Editing an antibody Fv against a HicB-like antitoxin

The target is HicB-like antitoxin of toxin-antitoxin system domain-containing protein.

Target sequence: MRYAIVIEKSESNFSAYVPDLPGCIATGATVAEVESEIREAIAFHLEGMREDGMPPPMPQSQVEYVDIAA

Starting Fv, numbered sequentially along each chain: VH: EVQLVESGAEVKKPGSSVKVSCKASGGTFSRYYISWVRQAPGQGLEWMGRINAGNGETRYAQKFQGRVTITADESTSTAYMELSSLRSEDTAVYYCARRGPADDGGGMAYWGQGTTVTVSS VL: QSALTQPASVSGSLGQSVTISCTGTSSYIGYLGSVSWYQQHPGKAPNLMIYDSTRPSGVSNRFSGSKSGNTASLTISGLQAEDEADYYCSSSNRELGRVFGGGTKLTVL

A model of the two together, with the target as the first chain:
């Protein structure tokens, strides 16, 4: 199962969130670190759903870049 | 290496309580659920409940509701299961269990070695 | 009574394949329900063998899991003496929490 993530840079670190899993977030000092952290955050989020007998949401989000003239 | 180390065997009288500890090593404790499962002699596995080690939220099997309390202490990476008003049928081995690595899917991949609780008069 | 029904015992000869079933209603198996399978030798803690169709690291490829309707199946191919054990299925239900099947004793002949 493959979920899209969005990585945001701040002044001091990176954060990630998962559009199809509301509330599933992670932070890290580097992009590689935040990717590792969000993978574990996704696993934890899905574990909670499974323990409650809830099906995981189907991944449906897609990220696109759109060019806009400045 | 992931390990779940449970407290030692206990002998209890009917009507008393028992509190079993489960110390987890490996990984970030607050990112897992800890489940408690018991097994009476010669019988099958019985899920008692679980705790979200990150926020303390619990869920108990209906059979144990009102008698079981599961807690977690993030600072020591330890979960606890307390069962009160003990009866002879509570004689069992008590296990804690946790999920494996993210890449291996779900399920309870890591188990404590079990704590034998004997309830006798 | 358990919400997940397993046969009390199954048997097979060395080198053959066996299948252990785990049946519940849709409310007990759950939507897209994730069924896990555990092997237990006498005096030992259970060992996770299969999560749905995923085999955890270190588990022999002789073990496989499948699901159809309200029945999950654990298949063990190339039976070996050490496969003789008790096997439990488990799943979660939104209303009842996690349950285990009653267990199946596998005898290797």
């Amino acid at each position: 199962m493959r979920y899209a993530i969005v990585i945001e840079k701040s002044e001091s670190n990176f954060s990630a969130y998962v559009p199809d899993l509301p509330g599933c977030i992670a932070t890290g000092a580097t992009v590689a670190e935040v990717e590792s952290e969000i993978r574990e955050a996704i696993a934890f989020h899905l574990e909670g759903m499974r323990e409650d007998g809830m099906p995981p949401p189907m991944p449906q989000s897609q990220v696109e870049y759109v060019d806009i003239a400045a | 290496e992931v390990q779940l180390v449970e407290s030692g065997a206990e002998v209890k009288k009917p009507g008393s309580s028992v509190k079993v500890s489960c110390k987890a090593s490996g990984g970030t404790f607050s990112r897992y659920y800890i489940s408690w499962v018991r097994q009476a002699p010669g019988q099958g596995l019985e899920w008692m409940g679980r705790i979200n080690a990150g926020n303390g939220e619990t869920r108990y099997a209906q059979k144990f509701q009102g008698r079981v309390t599961i807690t977690a202490d993030e600072s020591t990476s330890t979960a606890y299961m307390e069962l009160s008003s003990l009866r002879s049928e509570d004689t069992a081995v008590y296990y804690c269990a946790r999920r494996g690595p993210a890449d291996d899917g779900g399920g309870m991949a890591y188990w404590g070695q079990g704590t034998t609780v004997t309830v006798s008069s | 009574q358990s919400a997940l029904t397993q046969p009390a015992s199954v048997s097979g000869s060395l080198g053959q394949s066996v299948t252990i079933s785990c049946t519940g209603t849709s409310s007990y198996i759950g939507y897209l329900g994730s069924v896990s399978w555990y092997q237990q030798h006498p005096g030992k803690a259970p060992n996770l063998m299969i999560y749905d169709s995923t085999r955890p690291s270190g588990v022999s490829n002789r073990f496989s899991g499948s699901k159809s309707g309200n029945t999950a199946s654990l298949t063990i191919s190339g039976l070996q003496a050490e496969d003789e054990a008790d096997y439990y299925c488990s799943s979660s239900n939104r209303e009842l929490g996690r349950v285990f099947g009653g267990g199946t004793k596998l005898t290797v002949l």

All structures and binding effects here are predicted by computation rather than measured in a laboratory.

Does the heavy-chain Ala102Pro + light-chain Tyr28Asp mutant bind less well than the starting design? Yes, it is predicted to bind less well. The pose shifts, and where Ala102 lay against target Arg39, Pro102 meets target Ala43 and Phe44. Heavy-chain Asn52 loses target Phe44 as heavy-chain Tyr32 gains it, while light-chain position 28 has no lasting contact in either form. These exchanges do not clearly explain the loss. The starting design remains the running best.

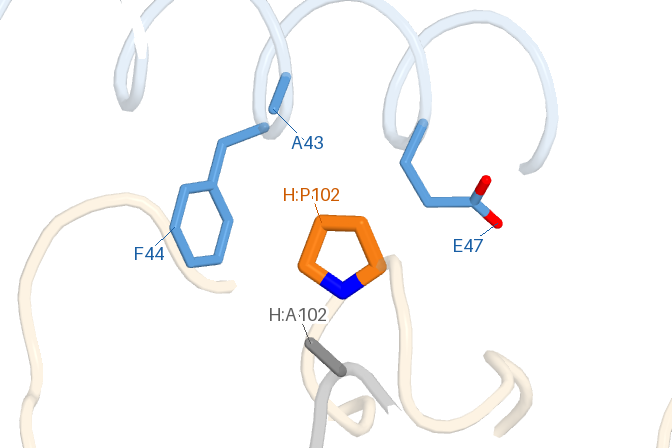
Heavy-chain Ala102Pro, with the old binder overlaid on the new pose, shows the old side chain in gray, the new in orange, and target Ala43, Phe44 and Glu47 in blue. Dashes in these pictures mark polar contacts in a single prediction; the discussion ignores those that don't recur across predictions.

What is heavy-chain Ser30Ile + Arg99Leu + Ala102Pro likely to do to binding? Likely enhance it, so this mutant becomes the running best. Leu99 gives up arginine's salt bridge to target Glu47 and rests against target Glu47 and Glu51. In a shifted pose, Pro102 covers target Ala43, Phe44 and Glu47, while Ile30 makes no stable contact. Leucine and proline may together suit the exposed carbon atoms of this helix, though neither is tested alone.

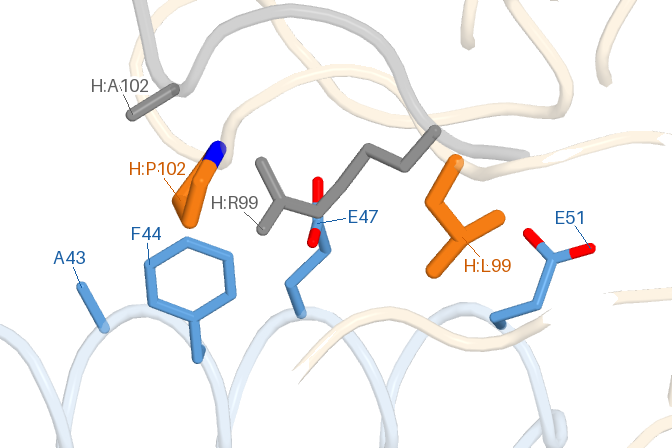
Heavy-chain Arg99Leu + Ala102Pro appears beside target Ala43, Phe44, Glu47 and Glu51, with the old binder overlaid on the new pose.

Does heavy-chain Arg31Phe + light-chain Asn93Ser + light-chain Arg94Ser reduce affinity? Yes, predicted affinity falls, and the edits are dropped. Phe31 trades arginine's salt bridges with target Glu37 and Glu40 for packing against target Ile25 and Ala26. Ser94 only grazes target Met54, on which Arg94 rested, and position 93 stays peripheral. Either the lost salt bridges or the lost packing could be responsible.

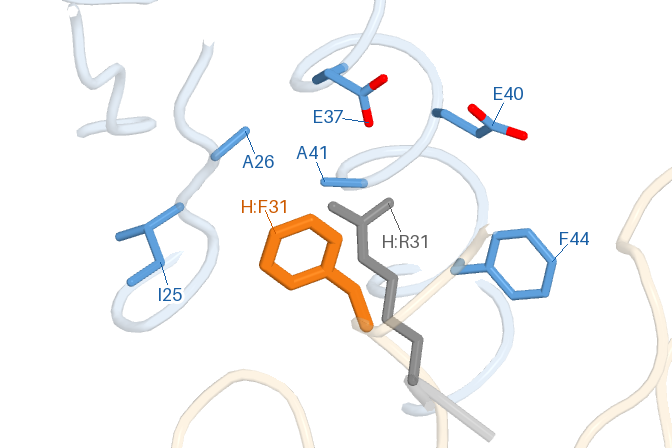
Heavy-chain Arg31Phe is shown among target Ile25, Ala26, Glu37, Glu40, Ala41 and Phe44.

Is heavy-chain Arg50Asn + heavy-chain Gly106His + light-chain Arg94Met deleterious to binding? Yes, severely so in the prediction, and the running best stands. The mutant has no reliable pose, so only the old contacts offer clues. Neutral asparagine cannot reproduce the salt bridge from heavy-chain Arg50 to target Asp52. That is a plausible cost, but the edits at position 106, beside target Glu47, and position 94, against target Met54, may also matter.

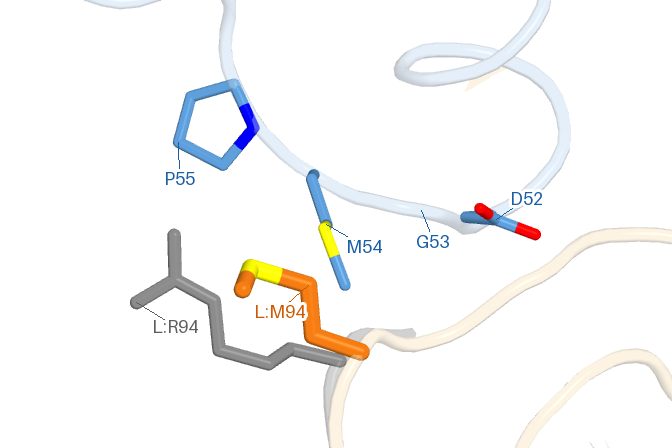
Light-chain Arg94Met is overlaid on the earlier pose near target Asp52, Gly53, Met54 and Pro55.

What is the net effect of heavy-chain Pro102Ile + light-chain Asn93Leu + light-chain Arg98His? A large net loss in predicted binding, so none is kept. How this mutant would sit is uncertain. It removes the proline ring from target Ala43, Phe44 and Glu47, and replaces an arginine that bonds to both the side chain and backbone of target Glu51. Histidine, shorter and mostly neutral, probably cannot do the same. Asn93 had only glancing contacts.

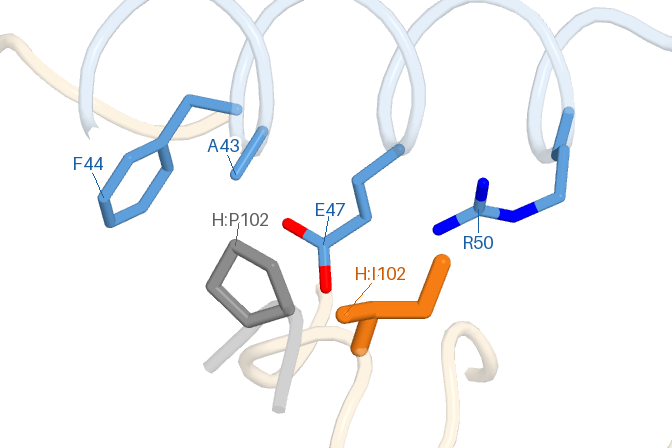
Heavy-chain Pro102Ile is overlaid on the earlier pose near target Ala43, Phe44, Glu47 and Arg50.

Does the heavy-chain Gly106Arg + light-chain Ser92Tyr mutant bind less well than the running best? Yes, it is computed to bind far less well and is set aside. No dependable complex emerges. Ser92 hydrogen-bonded to the backbone of target Glu51 and Gly53, a close approach that may leave no room for tyrosine. Gly106 merely brushed target Glu47, and arginine there might be repelled by nearby target Arg50.

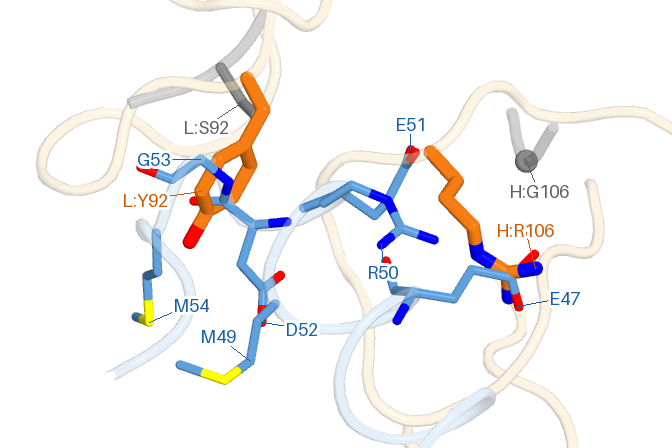
Light-chain Ser92Tyr + heavy-chain Gly106Arg is overlaid on the earlier pose near target Glu47, Arg50, Glu51 and Gly53.

What is heavy-chain Arg31Phe + heavy-chain Asn52Tyr + light-chain Asn93Ser likely to do to binding? Likely enhance it, and all three edits carry forward. Phe31 forfeits arginine's salt bridges but lies against target Ala26, Glu37, Glu40, Ala41 and Phe44. Where Asn52 had no persistent contact, Tyr52 reaches target Gly23 and His45 and hydrogen-bonds to that glycine's backbone. Heavy-chain Ile30 and Tyr33 gain target Ile25 and His45, respectively, while Ser93 stays marginal. Arg31Phe and Asn93Ser also appeared in a losing mutant, so the difference presumably comes from adding Tyr52, retaining light-chain Arg94, or both.

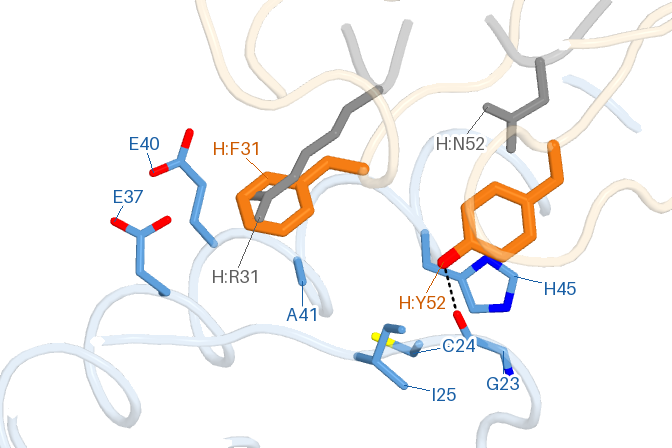
Heavy-chain Arg31Phe + Asn52Tyr is shown with target Gly23, Ile25, Glu37, Glu40, Ala41 and His45.

Does heavy-chain Phe31Arg + light-chain Ser92Gly reduce affinity? Yes, modelled affinity drops sharply, and the running best is unchanged. Arg31 recovers its salt bridges with target Glu37 and Glu40, but heavy-chain Tyr33 and Tyr52 lose their packing against target His45 and Gly23, respectively. Gly92 lacks serine's hydrogen bond to the target Glu51 backbone. Charge pairing apparently fails to repay these losses.

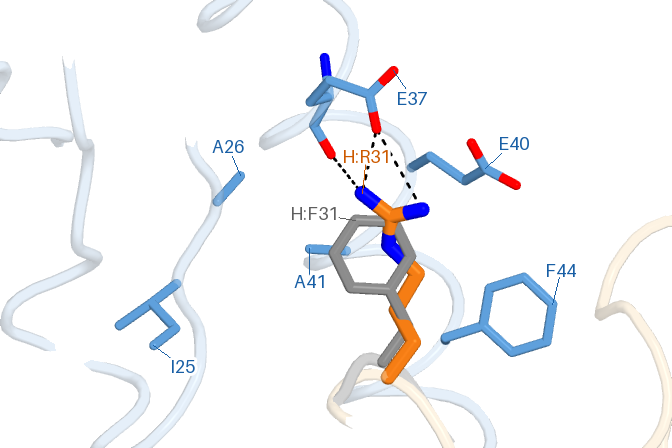
Heavy-chain Phe31Arg is shown among target Ile25, Ala26, Glu37, Glu40, Ala41 and Phe44.

Is heavy-chain Asn55Phe + heavy-chain Gly106Glu + light-chain Tyr51Trp deleterious? No, it is predicted to be roughly neutral, and it is not adopted. Phe55 adds target Pro22 to the existing contact with target Gly23, and Glu106 forms a new salt bridge with target Arg50. However, light-chain Asp52 loses its own bridge to that arginine, and Trp51 gives up tyrosine's hold on target Arg50 and Glu51. Gains and losses may cancel.

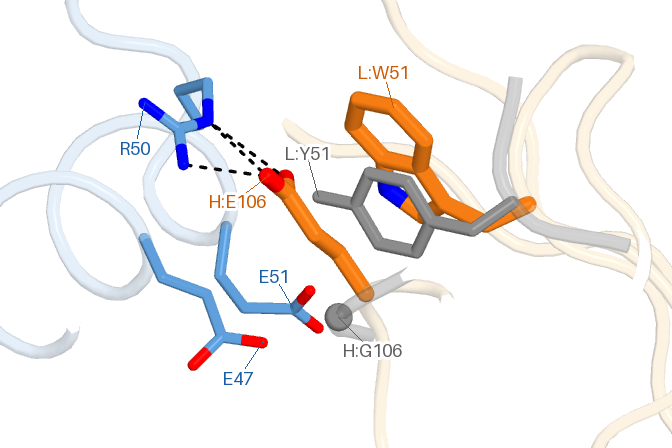
Light-chain Tyr51Trp + heavy-chain Gly106Glu appears beside target Glu47, Arg50 and Glu51.

What is the net effect of heavy-chain Tyr32Val + Gly54Met + Pro102Trp? A large net loss in computed binding, so the edits are discarded. Val32 keeps target Phe44, Met54 reaches target Ile25, and Trp102 spreads beyond proline's footprint to target Met1, Leu46, Arg50 and Pro56. Meanwhile, heavy-chain Ile30, Tyr33 and Tyr52 lose their packing against target Ile25, His45 and Gly23. The larger side chains may win their contacts at the expense of the surrounding fit.

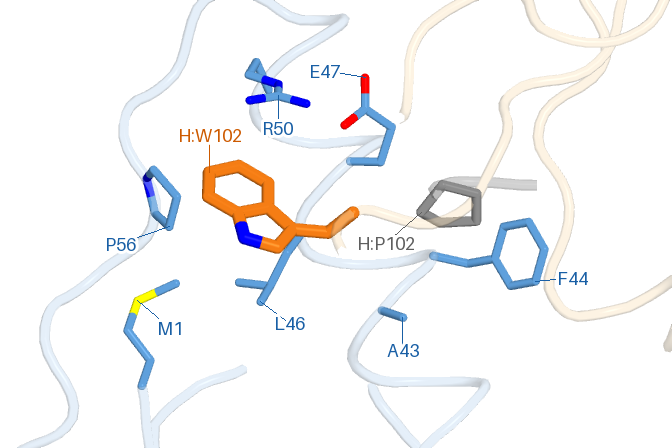
Heavy-chain Pro102Trp is shown with target Met1, Ala43, Leu46, Glu47, Arg50 and Pro56.

Does the heavy-chain Gly106Asp + Gly107Arg mutant bind less well than the running best? Yes, far less well by prediction, so both glycines stay. They only skimmed the target, and Asp106 finds no lasting partner. Arg107 pairs with target Glu47 but brings its positive charge close to target Arg50, and heavy-chain Ile30, Tyr33 and Tyr52 again lose packing. Repulsion or reduced loop flexibility could explain the result.

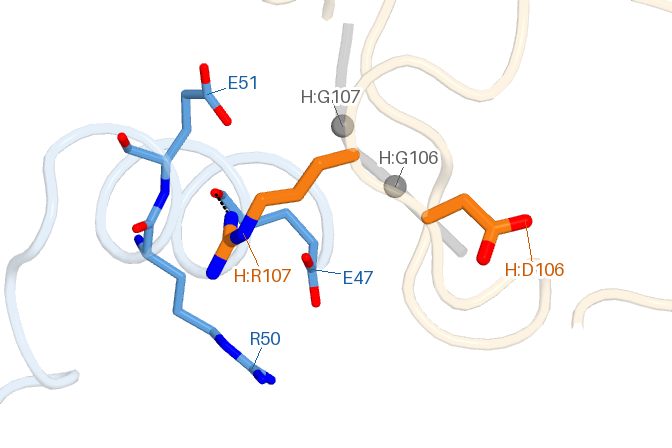
Heavy-chain Gly106Asp + Gly107Arg appears beside target Glu47, Arg50 and Glu51.

What is heavy-chain Phe31Arg + heavy-chain Arg98Pro + light-chain Arg94Gln likely to do to binding? Likely diminish it, leaving the running best in place. Arg31 again bridges to target Glu37 and Glu40 but lacks phenylalanine's contact with target Ala26, and its heavy-chain neighbors lose packing against target Ile25, Phe44 and His45. Pro98 loses a faint touch on target Phe44, while Gln94 retains target Met54. This repeated loss suggests that phenylalanine suits position 31 in this design, although other edits accompany both reversions.

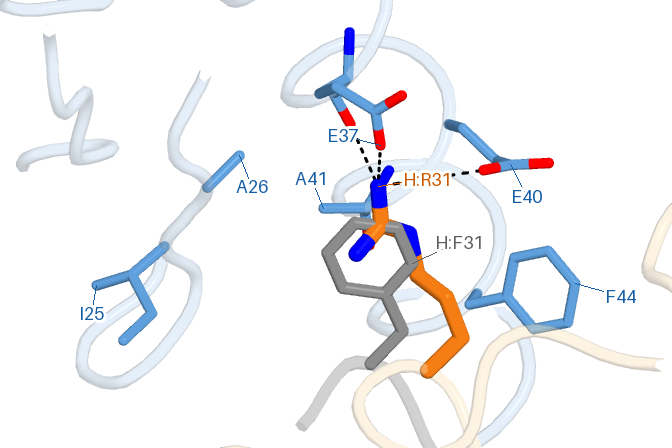
Heavy-chain Phe31Arg appears with target Ile25, Ala26, Glu37, Glu40, Ala41 and Phe44.

Does heavy-chain Tyr52Val + heavy-chain Gly106Phe + light-chain Asp52Ile reduce affinity? Yes, expected affinity falls steeply, and none is retained. The mutant cannot be placed with confidence. Valine lacks the reach and hydroxyl of the tyrosine that engaged target Gly23 and His45, and isoleucine cannot replace aspartate's salt bridge to target Arg50. Phe106 also adds bulk near target Glu47. Any of these could contribute.

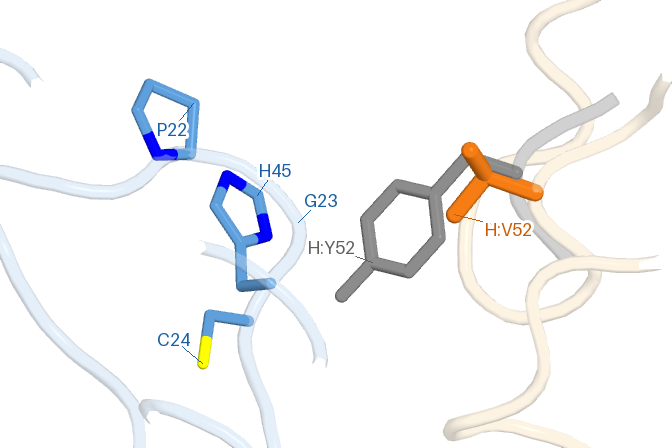
Heavy-chain Tyr52Val is shown near target Pro22, Gly23, Cys24 and His45.

Is light-chain Tyr51His + Arg94Glu deleterious? No, it is predicted to be advantageous and becomes the running best. Framework residue Tyr51 leaned on target Arg50 and hydrogen-bonded to target Glu51, whereas His51 hydrogen-bonds to both. Glu94 keeps arginine's packing against target Met54 and adds a backbone-to-backbone hydrogen bond with target Gly53. Histidine's ability to both donate and accept may suit the oppositely charged pair, but the two edits cannot be credited separately.

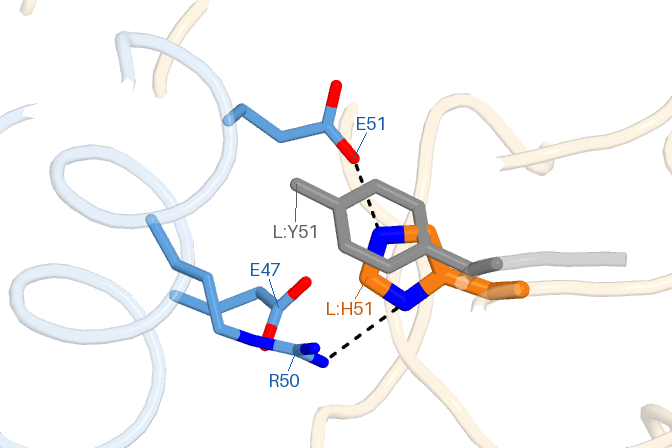
Light-chain Tyr51His appears beside target Glu47, Arg50 and Glu51.

What is the net effect of heavy-chain Phe31Val + Gly100Phe + Gly107Ala? A large net loss in predicted binding, so the running best holds. No trustworthy pose is found. Valine probably covers less of the patch around target Ala26 and Ala41 than Phe31 does. Gly100 sat at the edge of target Phe44 and the Gly107 backbone hydrogen-bonded to target Glu47, so added side chains may crowd or reshape this loop.

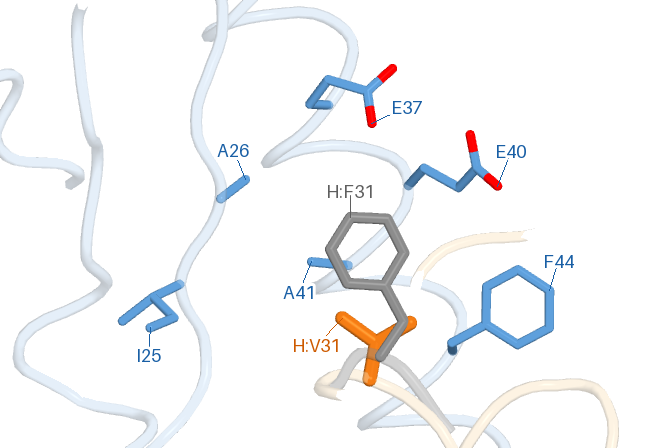
Heavy-chain Phe31Val is overlaid on the earlier pose near target Ala26, Glu37, Glu40, Ala41 and Phe44.

The overall best design carries heavy-chain Ser30Ile + Arg31Phe + Asn52Tyr + Arg99Leu + Ala102Pro and light-chain Tyr51His + Asn93Ser + Arg94Glu. It is predicted to bind far better than the start, with a confidently modelled interface.

Final sequence: VH: EVQLVESGAEVKKPGSSVKVSCKASGGTFIFYYISWVRQAPGQGLEWMGRIYAGNGETRYAQKFQGRVTITADESTSTAYMELSSLRSEDTAVYYCARLGPPDDGGGMAYWGQGTTVTVSS VL: QSALTQPASVSGSLGQSVTISCTGTSSYIGYLGSVSWYQQHPGKAPNLMIHDSTRPSGVSNRFSGSKSGNTASLTISGLQAEDEADYYCSSSSEELGRVFGGGTKLTVL

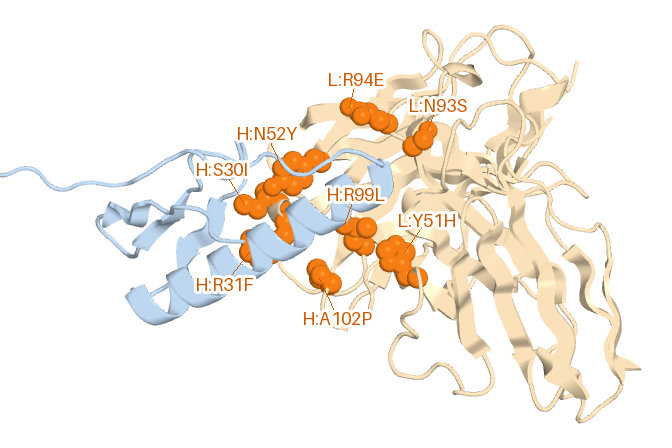
The whole final complex shows the target in pale blue and the binder in pale orange, with side chains that differ from the start as orange spheres.

Against this target, the predictions favor nonpolar packing from the heavy chain: Ile30 and Phe31 around target Ile25, Ala26 and Ala41, and Leu99 and Pro102 along the target helix at Phe44 and Glu47. Heavy-chain Tyr33 and Tyr52 supply rings that both pack and hydrogen-bond around target His45 and Gly23. For the target's stretch from Arg50 to Gly53, they favor polar partners: light-chain His51 and Asp52 for target Arg50, light-chain Arg98 for target Glu51, heavy-chain Arg50 for target Asp52, and light-chain Ser92 and Glu94 for the target backbone.

Because the edits come in groups, each preference is an inference. The predictions argue for keeping heavy-chain Gly100 and Gly107, and against aromatic or basic residues at heavy-chain position 106, larger residues in place of heavy-chain Pro102, or replacing light-chain Ser92. They also disfavor adding salt bridges or bulk at the cost of packing against target Gly23, Ile25 and His45.